Scientist: The target is PRMS, a pathogenesis-related protein from maize, and the starting design is an 83-residue minibinder.

Target sequence: ENSPQDYLTPQNSARAAVGVGPVTWSTKLQQFAEKYAAQRAGDCRLQHSGGPYGENIFWGSAGFDWKAVDAVRSWVDEKQWYNYATNSCAAGKVCGHYTQVVWRATTSIGCARVVCRDNRGVFIICNYEPRGNIAGMKPY

Starting binder: KKKHLVVNMTDGYLIILLVEGKEEIGKITINLKKLSEEKKDKIFEKIFNSNKIEDIVKLVKELGIKEEDLDMDPEVKKLYDKQ

The predicted pose of the binder on its target:
């Protein structure tokens, strides 16, 4: 499923777990995400838009019905490597999708999902405003 | 159970997960920041055209990507060492 609530619920659950207030849906961010996802549908290359928003992207291979919750789960699972006390990620790992999800100052999200050309997978993007992951700052 | 790839990207790192059902069963992370556009194109084409993490591991070695630019879980490392 791919409704706004399908993106909001798991992300707001992750935020609540660390004492951060919920985000709300933005149709402005949704429209940005939809436009970029449509642009990517031809090749589904995992490349950031270069836009002014925080951004998490995801691709899943053909033969499985990748949904909003699948993308959010893969992003939030990075929590296992994140060390809040030092604001660092375990060596060799990445945590930037998780830290954007739980970024306290972010208030709005908007997301989109497209099926890739020739049914060769699913591309999912969420955009975040204000953007998070500011160098040197803890997410919460 | 069918196996699938999931791919994420952040800060120039490409994260490739092999999943079976709901379980992650393999992972390789590739630092793309030092790679030529030609090598990046080959990696993305392989991902798009192959659902096998073995094919990605083989390609990474063929492209000469240094092990310091990779992070591999133990099962993927075994495949890498066999190449």
């Amino acid at each position: 499923e791919n409704s706004p609530q399908d993106y909001l619920t798991p992300q707001n659950s992750a935020r609540a777990a660390v004492g951060v207030g919920p985000v709300t849906w933005s149709t402005k961010l949704q429209q940005f995400a939809e436009k970029y996802a449509a642009q990517r549908a031809g090749d589904c290359r995992l490349q950031h838009s270069g836009g002014p928003y925080g951004e998490n992207i995801f691709w899943g291979s053909a033969g499985f019905d990748w949904k909003a919750v699948d993308a959010v789960r893969s992003w939030v699972d990075e929590k296992q490597w994140y060390n809040y006390a030092t604001n660092s990620c375990a060596a060799g790992k990445v945590c930037g999708h998780y830290t954007q999800v739980v970024w306290r100052a972010t208030t709005s999200i908007g997301c989109a999902r497209v099926v890739c050309r020739d049914n060769r997978g699913v591309f999912i993007i969420c955009n975040y405003e204000p953007r998070g992951n500011i160098a040197g700052m803890k997410p919460y | 159970k069918k196996k699938h790839l999931v791919v994420n990207m952040t800060d120039g790192y490409l994260i490739i997960l092999l999943v079976e059902g709901k379980e992650e069963i393999g992972k390789i992370t590739i630092n793309l920041k030092k790679l030529s556009e030609e090598k990046k194109d080959k990696i993305f084409e392989k991902i798009f055209n192959s659902n096998k993490i073995e094919d990605i591991v083989k390609l990474v070695k063929e492209l000469g990507i240094k092990e310091e630019d990779l992070d591999m879980d133990p099962e993927v490392k075994k495949l890498y060492d066999k190449q």

What is the site like?

Colleague: The binder's first strand pairs with the target backbone at Trp59 and Ser61. Nearby, the target offers nonpolar Leu46, Phe58, Phe64 and Trp66, a polar patch around Ser74, and positive Arg45, Lys93 and Arg120. All structures and outcomes here are computed, with nothing measured in a lab.

Scientist: Taking that design as the parent, what does His4→Ile/Ile47→Val/Phe48→Leu do?

Colleague: It is expected to reduce affinity greatly. In the first strand, Ile4 lacks histidine's hydrogen bond to the backbone of target Ala62. In the first helix, Val47 still meets target Trp59, while Leu48 trades target Cys44 and Cys116 for Trp59. No single replacement can be blamed, and the parent stays unless a variant beats it.

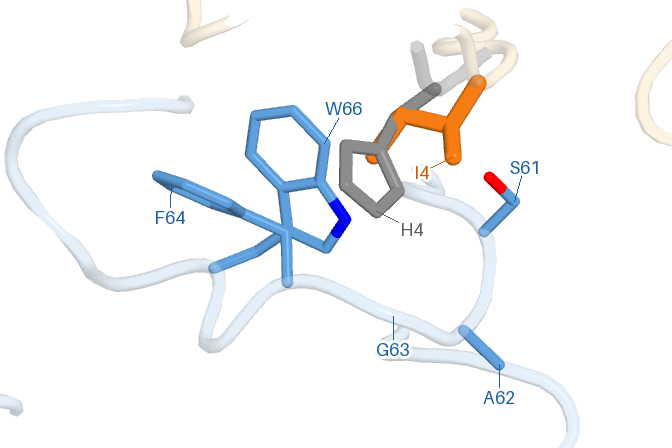
His4→Ile is shown with the old side chain gray, the new one orange, and target residues including Ala62, Phe64 and Trp66 blue. Each close-up shows one of several predicted models, with close polar atoms joined by dashes; the text goes by what most predictions agree on, which may be fewer bonds.

Scientist: What about Ile15→Lys in the second strand?

Colleague: That comes out slightly ahead and becomes the parent. Isoleucine rests against target Val94, whereas lysine forms a salt bridge with target Glu78 and a hydrogen bond to the Ser74 backbone. A flexible, positive side chain plausibly suits this acidic spot.

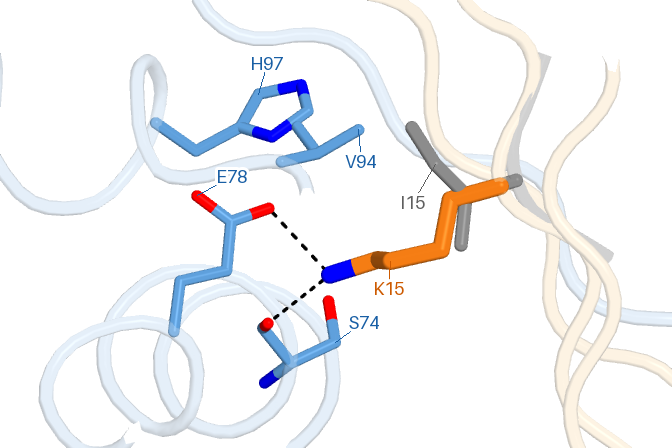
Ile15→Lys is shown with target Ser74, Glu78 and Val94.

Scientist: And Lys15→Arg?

Colleague: It falls far behind in the prediction. Arginine keeps both polar interactions and also reaches target Trp81, but binder Met9 loses its backbone hydrogen bond to target His48, and binder Tyr13 leaves target Val94. Accommodating the bulkier charged group may disturb its neighbours.

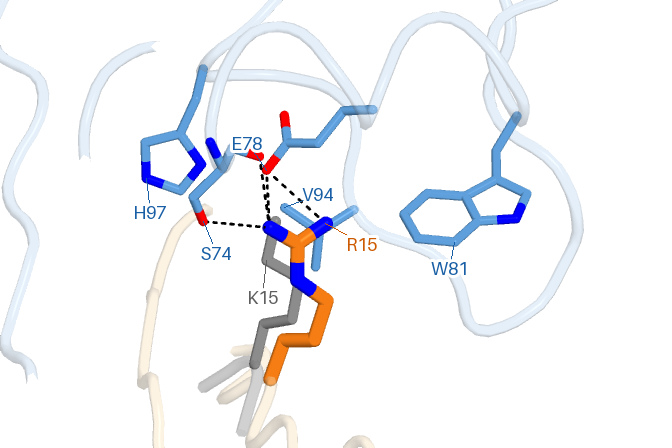
Lys15→Arg appears beside target Ser74, Glu78 and Trp81.

Scientist: How does His4→Thr/Asp41→Lys fare?

Colleague: A large drop in affinity is expected. Thr4 retains only target Phe64 among histidine's partners. In the first helix, Asp41's salt bridge with target Arg45 gives way to two positive charges close together. Repulsion probably contributes, though neither replacement is isolated.

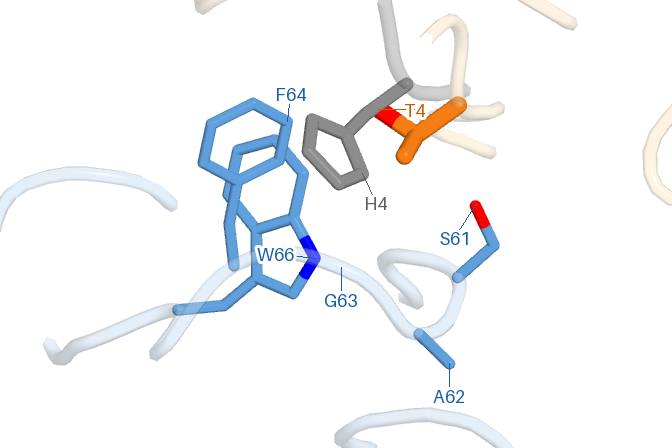
His4→Thr is drawn with target Ala62, Phe64 and Trp66.

Scientist: What happens with Asn49→Glu?

Colleague: The variant comes out behind. Asn49, in the first helix, only grazes target Arg120, and glutamate finds no lasting partner despite its complementary charge. The contacts do not clearly explain the loss.

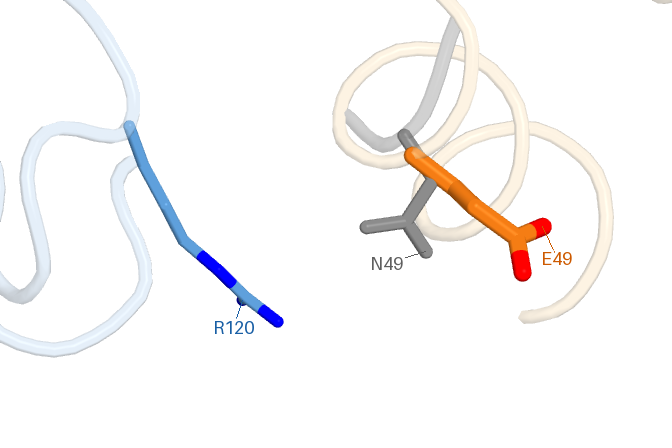
Asn49→Glu is shown with target Arg120.

Scientist: And Asn8→Thr/Leu14→Tyr/Lys27→Ala?

Colleague: Together they are expected to reduce affinity sharply. First-strand Asn8 hydrogen-bonds to target Ser74 and lies against His97, while threonine meets target Phe58 instead. Binder position 14 only skims target Leu46 either way, and Ala27 removes a positive charge near target Lys93. Any relief from that seems outweighed.

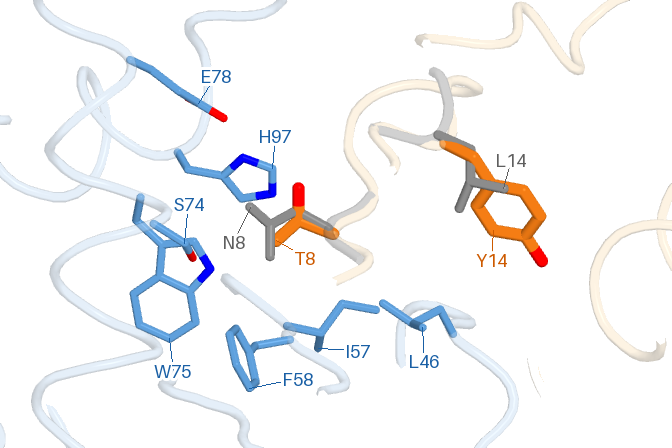
Asn8→Thr/Leu14→Tyr appears with target Leu46, Phe58, Ser74 and His97.

Scientist: What does Asn8→Glu do alone?

Colleague: Predicted affinity is about unchanged, so the parent stays. Glutamate keeps the hydrogen bond to target Ser74, exchanges His97 for Phe58, and sits near negative Glu78. Binder Lys15 loses its hydrogen bond to Ser74. Keeping a polar link from position 8 may help make all this tolerable.

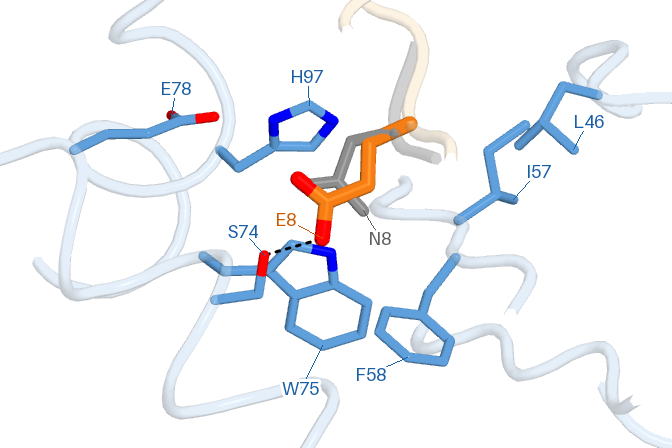
Asn8→Glu is drawn with target Phe58, Ser74, Glu78 and His97.

Scientist: How about Leu5→Asn/Phe44→Asn/Phe48→Leu?

Colleague: The prediction puts it far behind. Binder position 5 keeps its hydrogen bonds to target Ser61, which use the binder's backbone. Asn44 swaps nonpolar contact with target Leu46 for a hydrogen bond to its backbone, and Leu48 leaves target Asp43 and Arg120 while gaining Trp59. A less hydrophobic helix face may be costly, but the effects cannot be separated.

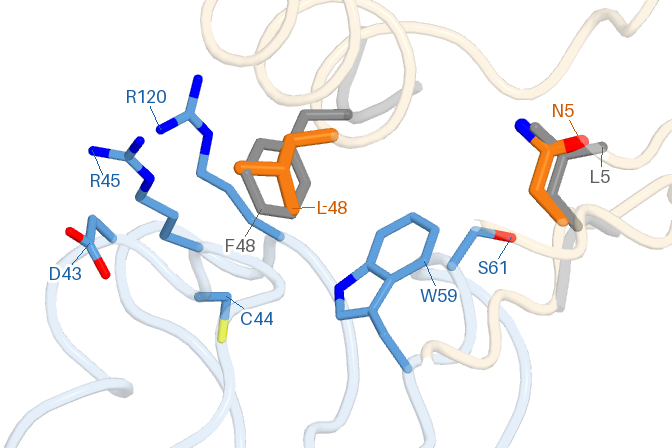
Leu5→Asn/Phe48→Leu is shown with target Cys44, Trp59, Ser61 and Arg120.

Scientist: And Val7→Tyr/Lys22→Glu?

Colleague: That pair is expected to reduce affinity. Tyr7 preserves valine's contacts with target Leu46 and Trp59. In a binder loop, Lys22 touches target Phe64 and forms a salt bridge with Asp70, albeit near positive Arg73, while glutamate holds on to nothing. The lost bridge or tyrosine's bulk could be responsible.

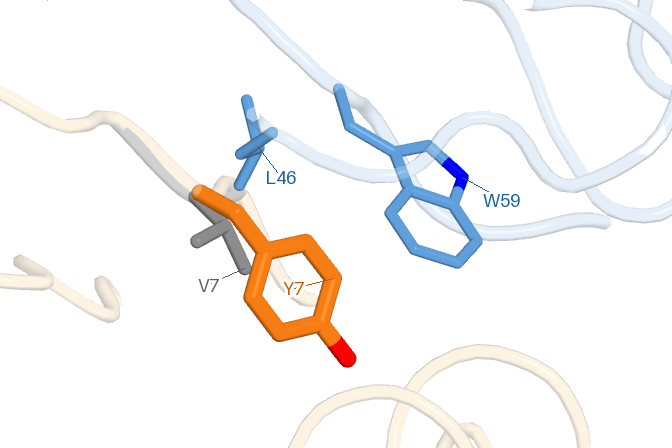
Val7→Tyr appears beside target Leu46 and Trp59.

Scientist: What comes of His4→Ile/Leu5→Ile/Lys15→Arg?

Colleague: It comes out behind, with the binder sitting differently on the target. Ile4 just brushes target Gly63, Ile5 lacks the backbone pairing with target Ser61, and Arg15 reaches target Ser74 without bridging to Glu78. With the whole binder shifted, these losses are hard to assign to individual replacements.

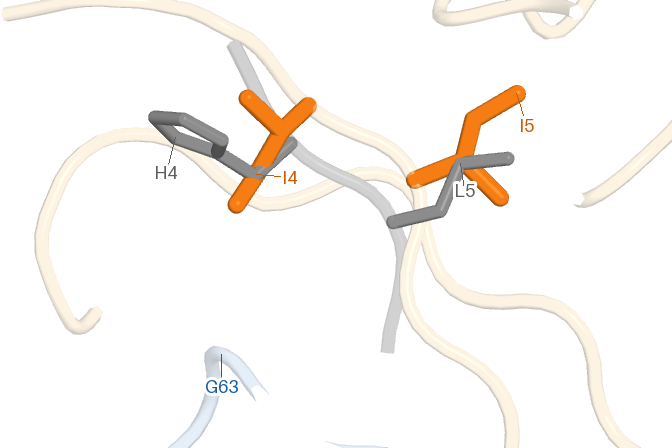
His4→Ile/Leu5→Ile is shown near target Gly63, with the old binder overlaid on the new pose.

Scientist: What about Asn8→Gln/Phe48→Leu?

Colleague: Expected affinity falls steeply. Gln8 still hydrogen-bonds to target Ser74 but leaves His97. Leu48 touches only target Trp59, giving up Asp43, Cys44 and Arg120, and binder Val7 loses target Leu46. Either replacement could account for the result.

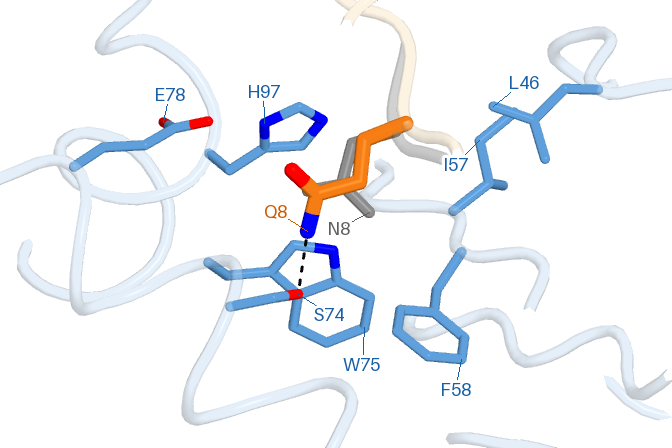
Asn8→Gln is drawn with target Ser74 and His97.

Scientist: And Asn8→Gln/Asp41→Asn/Ile47→Val?

Colleague: This variant lands far behind in the prediction. Gln8 again keeps target Ser74 and loses His97, now touching Trp75, while Val47 stays on target Trp59. Neutral Asn41 makes a hydrogen bond to target Arg45 in place of the salt bridge. Weaker charge attraction is one possible cause.

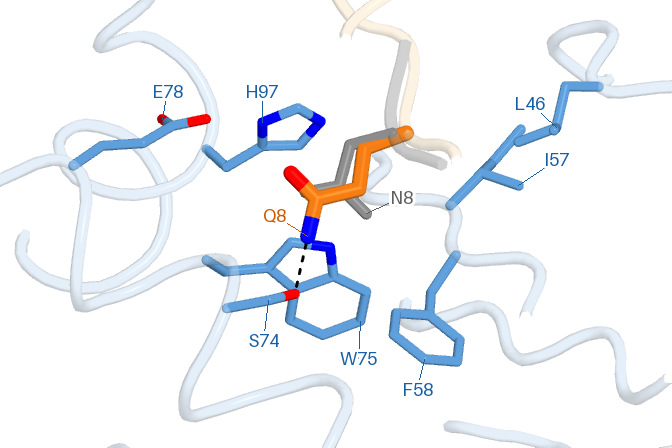
Asn8→Gln appears with target Ser74, Trp75 and His97.

Scientist: How does His4→Lys fare alone?

Colleague: It is expected to reduce affinity. Lysine lies against target Phe64 and Trp66 but loses Gly63 and the Ala62 hydrogen bond. A long, charged side chain may fit poorly beside this aromatic loop.

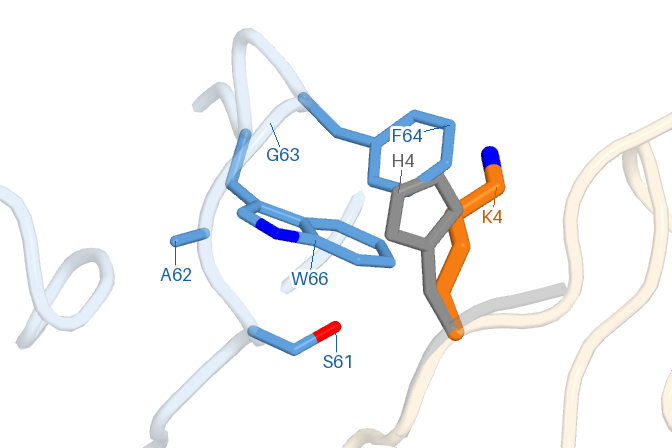
His4→Lys is shown with target Ala62, Gly63, Phe64 and Trp66.

Scientist: And Val6→Ile in the first strand?

Colleague: It comes out roughly level and is not kept. Both side chains nestle against target Phe58 and Trp66, so the extra carbon appears to fit without offering an advantage.

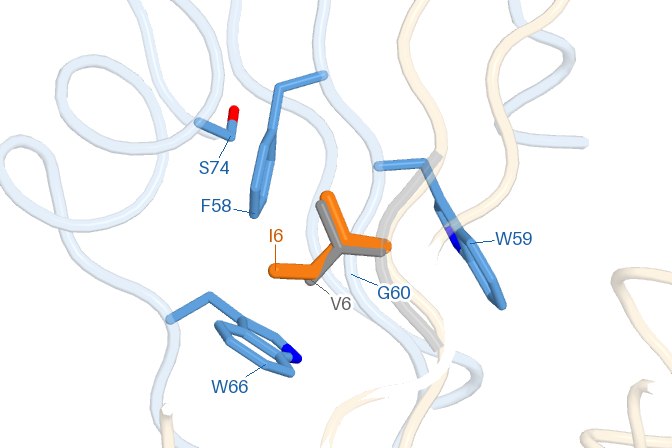
Val6→Ile is drawn beside target Phe58 and Trp66.

Scientist: What does Asp41→Glu do?

Colleague: The prediction places it behind the parent. The salt bridge with target Arg45 survives, so charge alone cannot explain this. The longer side chain may give poorer geometry, and binder Glu24 also ends up near the like charge of target Asp77.

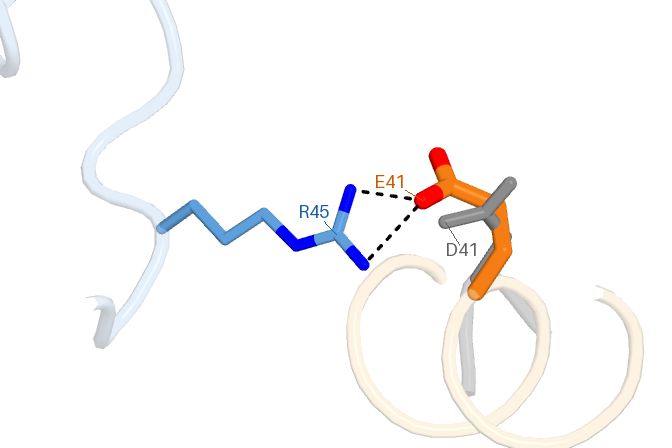
Asp41→Glu appears with target Arg45.

Scientist: How about Phe48→Val/Val60→Met?

Colleague: That is expected to enhance affinity slightly, and both replacements join Lys15 in the parent. Val48 keeps target Cys44 and Arg120 and trades Asp43 for Trp59, while binder Met9 gains target Leu46. Met60, in the second helix, has no persistent target contact. Compact valine may suit the site, but an indirect effect of methionine is possible.

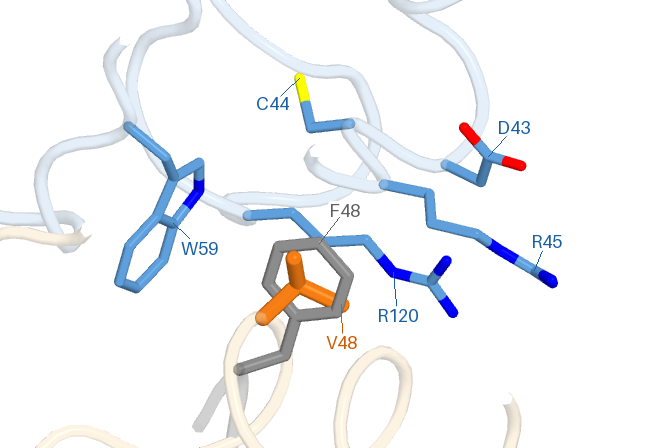
Phe48→Val is shown with target Asp43, Cys44, Trp59 and Arg120.

Scientist: And Val19→Phe/Thr29→Val/Phe44→Leu?

Colleague: It comes out ahead, and all three carry forward. Second-strand Phe19 offers target Trp66 a broader, aromatic surface than valine does. Third-strand position 29 remains peripheral, and Leu44 keeps target Arg45 but releases Leu46. Binder Lys15 also gains target Trp81. The aromatic pairing may help, though no variant isolates it.

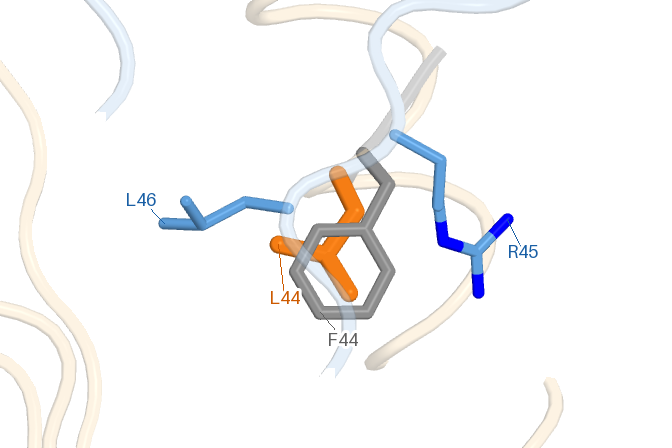
Phe44→Leu is drawn with target Arg45 and Leu46.

Scientist: What happens with His4→Gly?

Colleague: It edges slightly ahead in the prediction and is kept. In this parent, His4 touches target Phe64 and Trp66 but already lacks the Ala62 hydrogen bond. Glycine makes little contact, while binder Lys2 now hydrogen-bonds to the backbone of target Gly63 and rests on Phe64. Removing the side chain may let the binder's end settle against this loop.

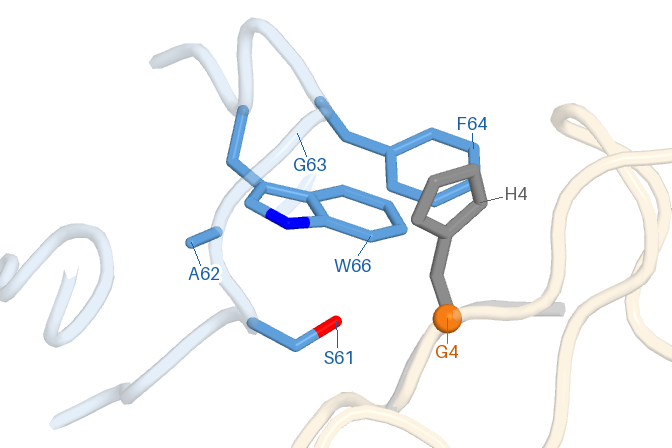
His4→Gly appears with target Ser61, Gly63, Phe64 and Trp66.

Scientist: Which design is best overall?

Colleague: The one carrying His4→Gly/Ile15→Lys/Val19→Phe/Thr29→Val/Phe44→Leu/Phe48→Val/Val60→Met. It comes out far ahead of the start, with a confidently predicted interface.

Final binder: KKKGLVVNMTDGYLKILLFEGKEEIGKIVINLKKLSEEKKDKILEKIVNSNKIEDIVKLMKELGIKEEDLDMDPEVKKLYDKQ

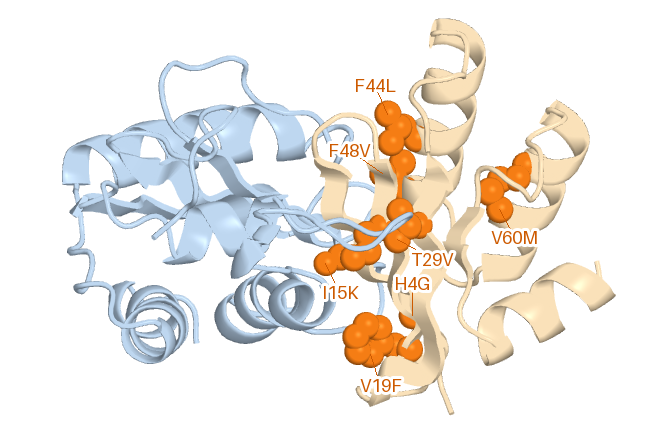
The whole final complex shows the target in pale blue and the binder in pale orange, with side chains that differ from the start as orange spheres.

Scientist: So what does this target want from a binder?

Colleague: The predictions favor a strand whose positions 5 and 7 pair with the backbone of target Ser61 and Trp59. Valine or isoleucine at binder position 6 covers target Phe58 and Trp66, and asparagine or glutamate at 8 reaches target Ser74. Around that strand, binder Lys15, Lys22, Asp41, Glu45 and Asp71 form salt bridges with target Glu78, Asp70, Arg45, Arg120 and Lys93, respectively. Nonpolar binder Phe19, Leu44, Ile47 and Val48 complete the face, although their support comes only from combined replacements. Glycine at 4 is slightly favored in that setting.

The predictions argue against binder lysine at 4, arginine at 15, and glutamate at 41 or 49. Isoleucine at 4, glutamine at 8 and leucine at 48 are suspect, appearing only in combinations that fall behind. At positions 15 and 41, complementary charge is not enough: the predictions favor lysine and aspartate over their longer relatives.